Q: The site centres on a tyrosine in one strand of the target, a thioesterase domain-containing protein from Actinomycetota. The binder is a nanobody, and both chains are numbered sequentially.

Target: MDINRLHAISDPIERARAMNEALPDGLDKLMKIEFLSVDSKYLLAQMPVAGNNQPFGILHGGANAVLAESMASIAALFLVEPGDRAVGIQVAMTHHASAKSGIVKGEAFLIHAGRSIATYDVKIHNEDNVLSSSGQVICFLKRS

Starting nanobody: EVQLVESGGGLVQAGGSLRLSCVASGIHSWRDADAWYRQPPGNERDWVATIQHHMIYQADSVKGRFTVSRDNAKNTLYLQMNSLEPEDTATYYCWDVYEAIWGQGTLVTVSS

Backbone model:
């Protein structure tokens, strides 16, 4: 993944397009997570229900947690220099409503960033724009 | 179904100002990332400015001259363009990231 290129893009929408093209094989790609706008203070992403189902067919609650951590850890990359790292160290999610089909939209909001710790609020809405999950992610900032 | 309609384009002398509007119909929220792009004659569509909640991002070529804003009561995204230059001549489009839709465009022509 070309982190230097991603940091050089000032438009959060274009950065999201470049992020999606640069995603390595892994869980985000398997879950078909797509970033729509990427900035350190705010990130918008989406994820299909199909393929991320729990045994009874609705979106797996754990898929919401993966989306939340991915959004926050990606946003946190833009709090640090290229070559530094950001990793999620805690994810806590509450599931309020089901997502039965279509696409969920996730938002990550920066609450606070210190030298080593960044905290994000996350909200996930189902295709009917109902809040289906919300929570918080804490990221550790690995600076050189 | 959401539709975006731009307006406010026209012919203006260099140094002048215009205010573009993008009105959304249907159920829409201007809370996410929303942007203005422009397509100069015979060229690719270029990014102009993005508003993401309260944060504003601008292309270097328009920084200090163009301002993006929203009025949620009127369901409208705005682009205030000041100190216009002939190089600003283009069709201007609004883009809403959440709905993944473009407006139809409004032509701005800046004469020397």
């Amino acid at each position: 993944m070309d982190i230097n290129r991603l940091h050089a893009i000032s438009d959060p929408i274009e950065r999201a397009r470049a992020m999606n093209e640069a995603l390595p094989d892994g869980l985000d790609k398997l879950m078909k997570i797509e970033f729509l706008s990427v900035d350190s203070k705010y990130l918008l992403a989406q994820m299909p229900v199909a393929g991320n189902n729990q045994p009874f067919g609705i979106l797996h609650g754990g898929a919401n947690a993966v989306l939340a951590e991915s959004m926050a850890s990606i946003a946190a990359l833009f709090l640090v220099e290229p070559g530094d790292r950001a990793v999620g160290i805690q994810v806590a999610m509450t599931h309020h409503a089901s997502a039965k089909s279509g696409i969920v939209k996730g938002e990550a909001f920066l609450i606070h960033a210190g030298r080593s710790i960044a905290t994000y609020d996350v909200k996930i809405h189902n295709e009917d724009n109902v809040l289906s999950s919300s929570g918080q992610v804490i990221c550790f900032l690995k600076r050189s | 179904e959401v539709q975006l309609v731009e307006s406010g384009g026209g012919l203006v002398q260099a140094g002048g100002s215009l205010r573009l509007s993008c009105v959304a119909s249907g159920i829409h929220s201007w809370r996410d990332a929303d942007a203005w792009y422009r397509q100069p004659p015979g060229n690719e569509r270029d990014w102009v400015a993005t508003i993401q909640h309260h944060m504003i991002y601008q292309a270097d070529s328009v920084k200090g001259r163009f301002t993006v804003s929203r009025d949620n009561a009127k369901n409208t995204l705005y682009l205030q363009m000041n100190s216009l230059e002939p190089e600003d001549t283009a069709t201007y489009y609004c883009w809403d990231v959440y709905e993944a839709i473009w407006g139809q465009g409004t032509l701005v022509t800046v004469s020397s």

How do they meet?

A: The binder's CDR2 gathers around that tyrosine, Tyr42, while its framework reaches target Asp11 and its CDR3 touches Ile13, Leu36 and Lys105. All structures and outcomes here are computed, and none is experimentally confirmed.

Q: Does the binder variant T50V, W95D, Y98H reduce affinity?

A: Yes, predicted affinity decreases, and no reliable pose emerges. Valine cannot keep Thr50's hydrogen bond to target Asp11, Asp95 puts charge near target Ile13, and histidine replaces a tyrosine resting on target Lys105. Any could be responsible.

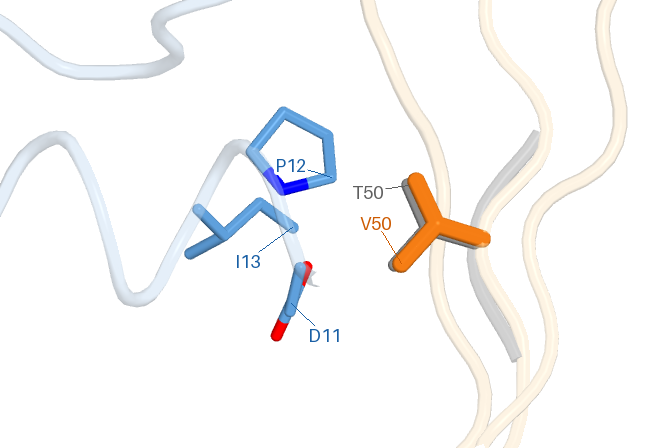
T50V laid onto the earlier pose near Asp11, Pro12 and Ile13, with the old side chain gray, the new orange and target residues blue. Each close-up shows one of several predicted models, with close polar atoms joined by dashes; the text goes by what most predictions agree on, which may be fewer bonds.

Q: Is H53T with V97F an improvement?

A: No, a predicted regression, with the pose uncertain. In CDR2, His53 lies against target Tyr42 and Phe109; in CDR3, Val97 meets target Ile13 and Leu36. Threonine may cover too little, or phenylalanine may crowd its neighbours.

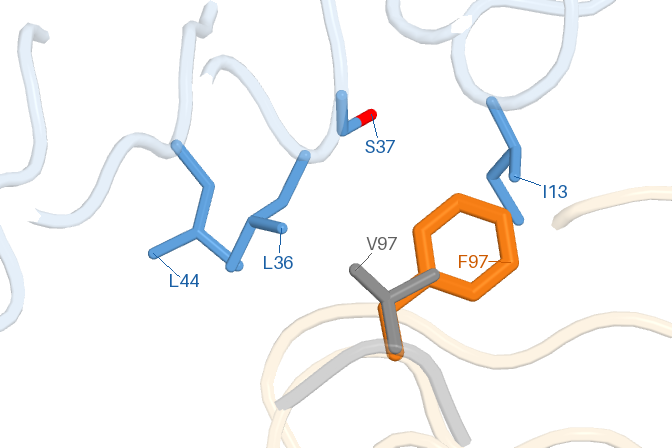
V97F laid onto the earlier pose near target Ile13, Leu36 and Leu44.

Q: What is the net effect of H53M, M55Y and V97L?

A: A predicted loss, without a dependable pose. Met55, which touches target Lys41 and Tyr42, becomes bulkier, and His53 loses its ring. All the replacements can pack against nonpolar surfaces, so greasiness alone seems insufficient.

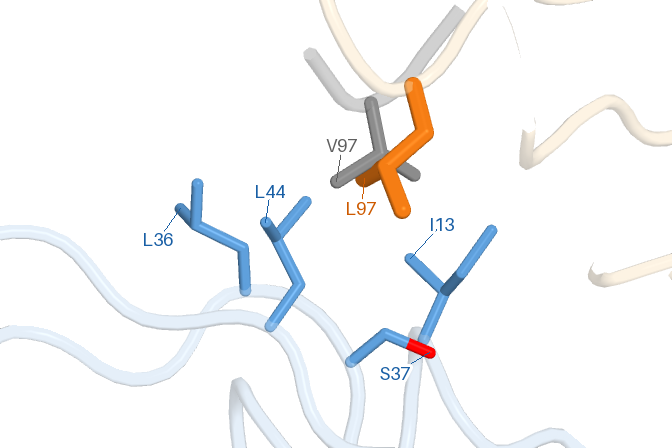
V97L near target Ile13, Leu36 and Leu44.

Q: Does T50H with H53D weaken binding?

A: Yes, predicted binding weakens, and the placement is unresolved. Histidine may be too large for Thr50's spot against target Pro12 and Ile13, while aspartate brings negative charge near target Glu107.

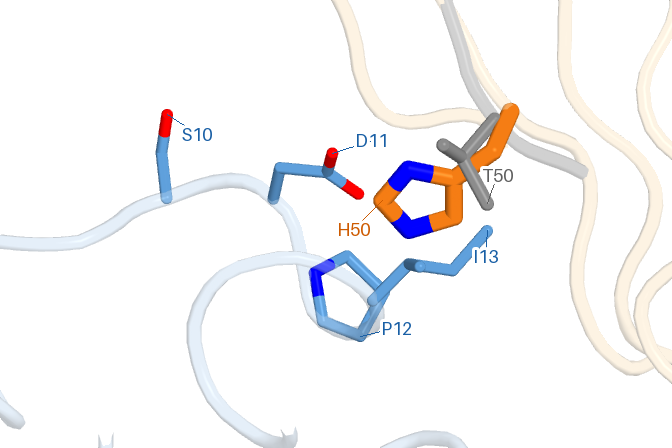
T50H laid onto the earlier pose near target Asp11, Pro12 and Ile13.

Q: Does T50I with V97Y improve things?

A: No, the prediction worsens and settles on no clear pose. Both mutations enlarge side chains touching target Ile13, which suggests crowding.

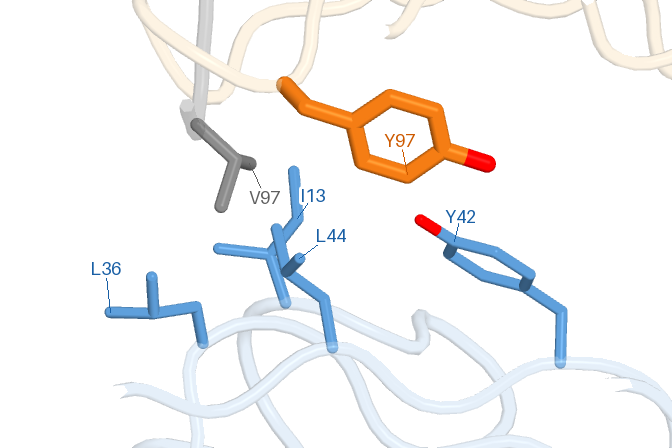
V97Y near target Ile13, Leu36 and Tyr42.

Q: What comes of A33S, H53D and Y98H?

A: A predicted net loss, with no trustworthy pose. Polar or charged groups replace residues packing on target Ile13, Tyr42 and Lys105, perhaps making those surfaces costlier to bury. The starting design remains the baseline.

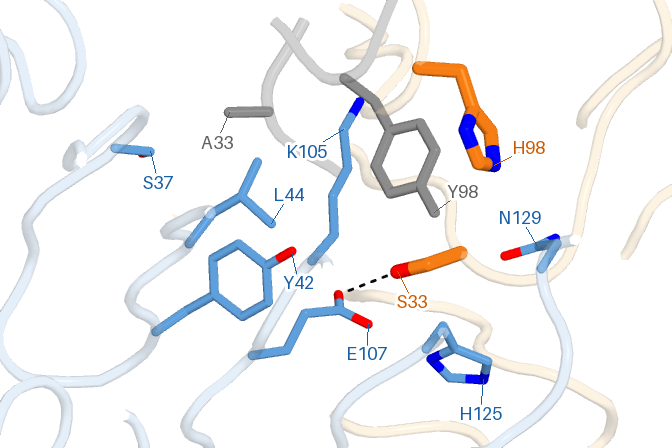
Y98H and A33S with target Tyr42, Leu44 and Lys105.

Q: Do A33P, V97I and Y98I reduce affinity?

A: No, predicted affinity rises greatly, making this the baseline. Ile97 keeps valine's contacts with target Ile13 and Leu36, and Ile98 still rests on target Lys105, though without the backbone hydrogen bond. Pro33 makes no steady contact but may reshape CDR1: binder Trp30 now packs on target Leu44, Lys105 and Glu107, and binder Asp32 escapes its like-charge encounter with Glu107. The credit cannot be divided.

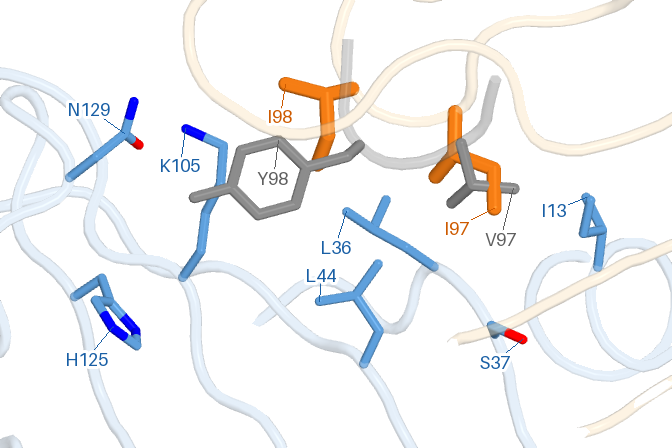
V97I and Y98I near target Ile13, Leu36 and Lys105.

Q: Is A100K an improvement?

A: Yes, a predicted improvement, and it is carried forward. Ala100 in CDR3 has no lasting contact, whereas lysine's long, positive side chain forms a salt bridge with target Glu34, the likely source of the gain. Binder Ile97 also reaches target Leu44.

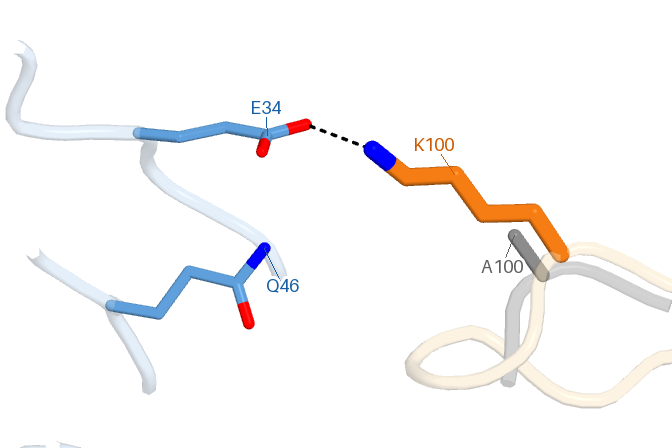
A100K near target Glu34 and Gln46.

Q: What is the net effect of S29N, Q52S and Y57N?

A: A predicted loss, with a shifted pose. Asn29 hydrogen-bonds to target Asn129, but Ser52 lacks glutamine's contact with target Ser37. Asn57 keeps the hydrogen bond to target Asp39 while losing the packing on Pro12. The shorter CDR2 side chains may cover too little.

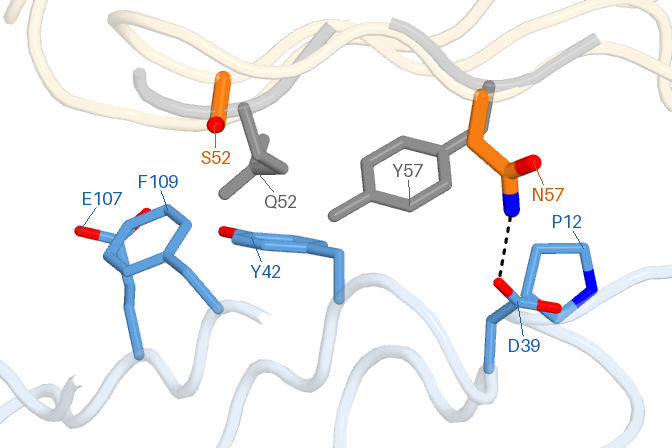
Q52S and Y57N near target Pro12, Asp39 and Tyr42, with the old binder laid onto the new pose.

Q: Do D34Y, H53D and I97F lower affinity?

A: Yes, predicted affinity drops sharply, and no convincing pose remains. Asp34 only grazes target Ile13, and Ile97 already packs there, so added rings may overfill the space. Asp53 is also suspect, given nearby target Glu107.

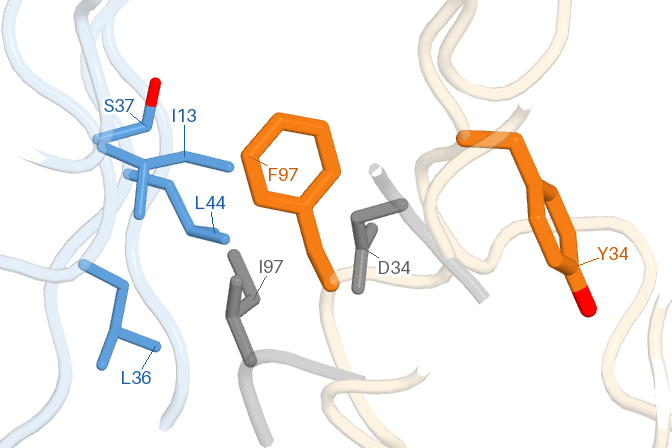
I97F and D34Y near target Ile13, Leu36 and Leu44.

Q: Does R31G with Y57L improve binding?

A: Yes, predicted binding improves, and this becomes the baseline. Gly31 gives up a salt bridge to target Glu107, and Leu57 drops the hydrogen bond to target Asp39 while still packing on it and Pro12. Binder Trp47 and Thr50 lose hydrogen bonds to target Asp11, but Trp47 gains Pro12, and binder Gln52 bonds to target Ser37. A better overall fit may outweigh the polar losses.

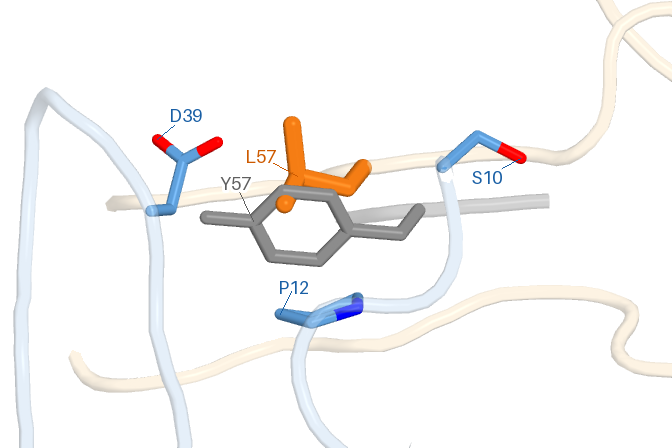
Y57L near target Ser10, Pro12 and Asp39.

Q: What results from H54E with M55V?

A: A predicted net gain, and both are kept. Position 54 has no steady contact either way. Val55 touches target Lys41 and Tyr42, where methionine touches Asp39 and Tyr42, and binder Tyr37 gains target Ile13. These small shifts do not clearly explain the gain.

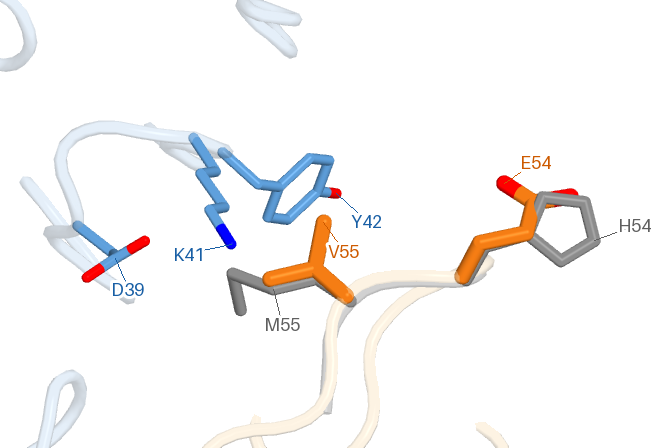
M55V and H54E near target Asp39, Lys41 and Tyr42.

Q: Does Q52A with I56T reduce affinity?

A: Yes, predicted affinity falls. Alanine still touches target Tyr42 but cannot hydrogen-bond to Ser37, and position 56 stays out of steady contact. Binder Trp30 also loses target Lys105, Glu107 and His125.

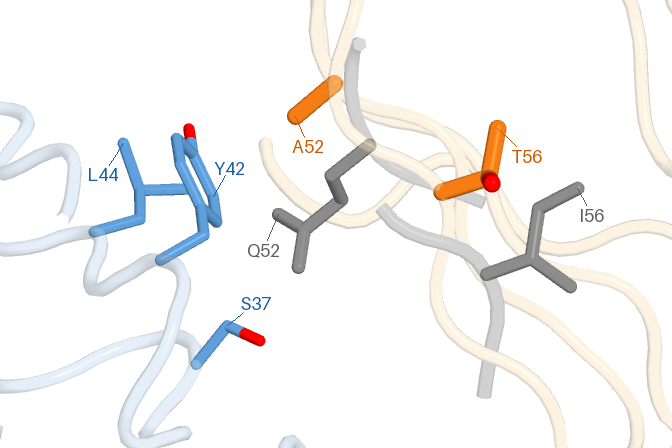
Q52A and I56T with target Ser37, Tyr42 and Leu44.

Q: Is Q52A with Q58Y an improvement?

A: No, a predicted regression. Neither residue at 58 holds the target. The bond to target Ser37 disappears again, and binder His53 slips off target Tyr42, suggesting that Gln52 helps seat CDR2.

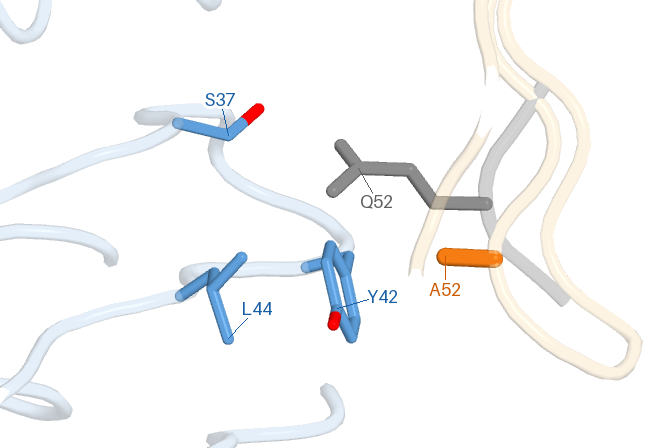
Q52A near target Ser37, Tyr42 and Leu44.

Q: What is the net effect of A35L?

A: A large predicted loss. Ala35 just brushes target Ile13, and leucine packs against it, but binder Tyr37 loses Ile13, Thr50 loses target Pro12, and Trp30 loses target His125. The extra bulk probably wedges the surfaces apart.

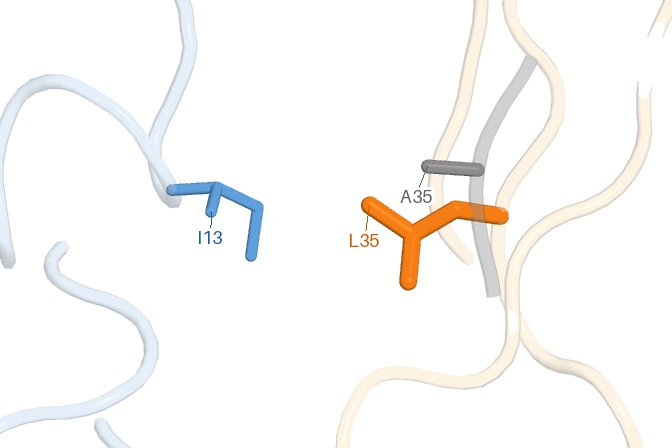
A35L beside target Ile13.

Q: Does D32N with H53S weaken binding?

A: No, predicted affinity holds about steady, so the baseline stays. Position 32 has no stable contact before or after. Ser53 loses target Tyr42 but keeps histidine's packing on Phe109 and its hydrogen bond to Glu107. Binder Val55 now reaches target Phe109 too, perhaps compensating.

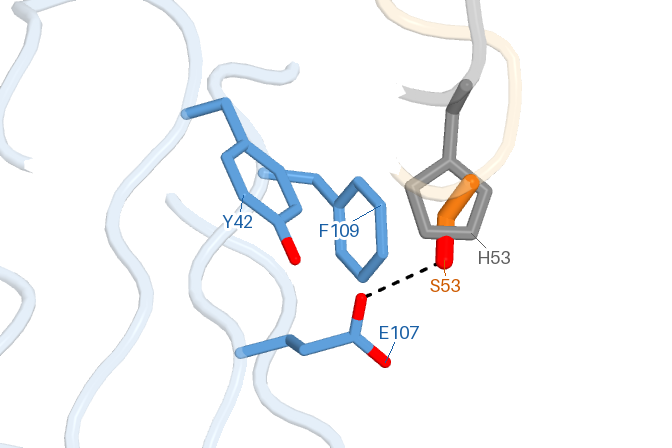
H53S near target Tyr42, Glu107 and Phe109.

Q: Does Q52A with H53S improve binding?

A: No, predicted binding worsens. The hydrogen bonds to target Ser37 and Glu107 both vanish, although packing on Tyr42 and Phe109 persists. Since Ser53 is tolerated alongside Asn32, losing Gln52 is the likelier cause.

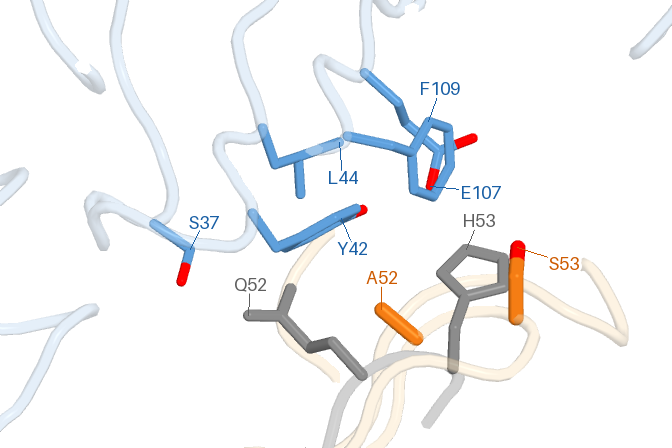
H53S and Q52A near target Ser37, Tyr42 and Glu107.

Q: Which design comes out best?

A: The one carrying R31G, A33P, H54E, M55V, Y57L, V97I, Y98I and A100K. Its modelled interface is confident, and its predicted binding is far better than the start's.

Final nanobody: EVQLVESGGGLVQAGGSLRLSCVASGIHSWGDPDAWYRQPPGNERDWVATIQHEVILQADSVKGRFTVSRDNAKNTLYLQMNSLEPEDTATYYCWDIIEKIWGQGTLVTVSS

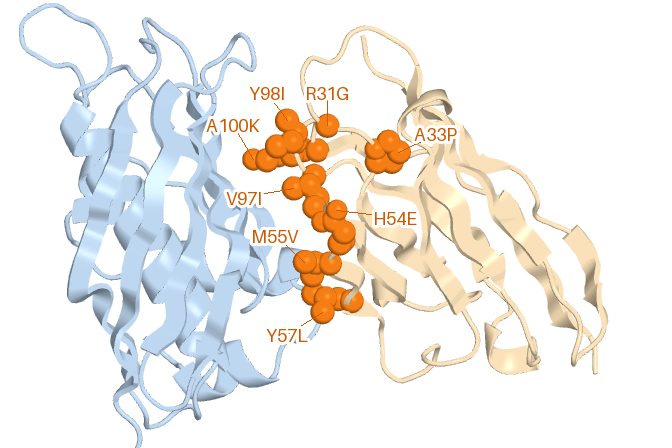
The final complex, with the target pale blue, the binder pale orange and side chains differing from the start as orange spheres.

Q: What does this target want from a binder?

A: The predictions favor compact nonpolar packing with well-placed polar partners. Binder Ile97 covers target Ile13 and Leu36, Ile98 and Trp30 flank Lys105, Leu57 and Thr50 meet Pro12, and framework Tyr37 and Trp47 hold the loop around Asp11. Around target Tyr42, they favor Val55, a glutamine at 52 that reaches Ser37, and a hydrogen-bond donor at 53 for Glu107. A lysine at 100 suits target Glu34.

They disfavor bulk near target Ile13, most clearly at binder position 35. Rings at 97, aspartate at 53, shorter residues at 52 and replacements for Thr50 also look best avoided, though each appears only alongside other mutations.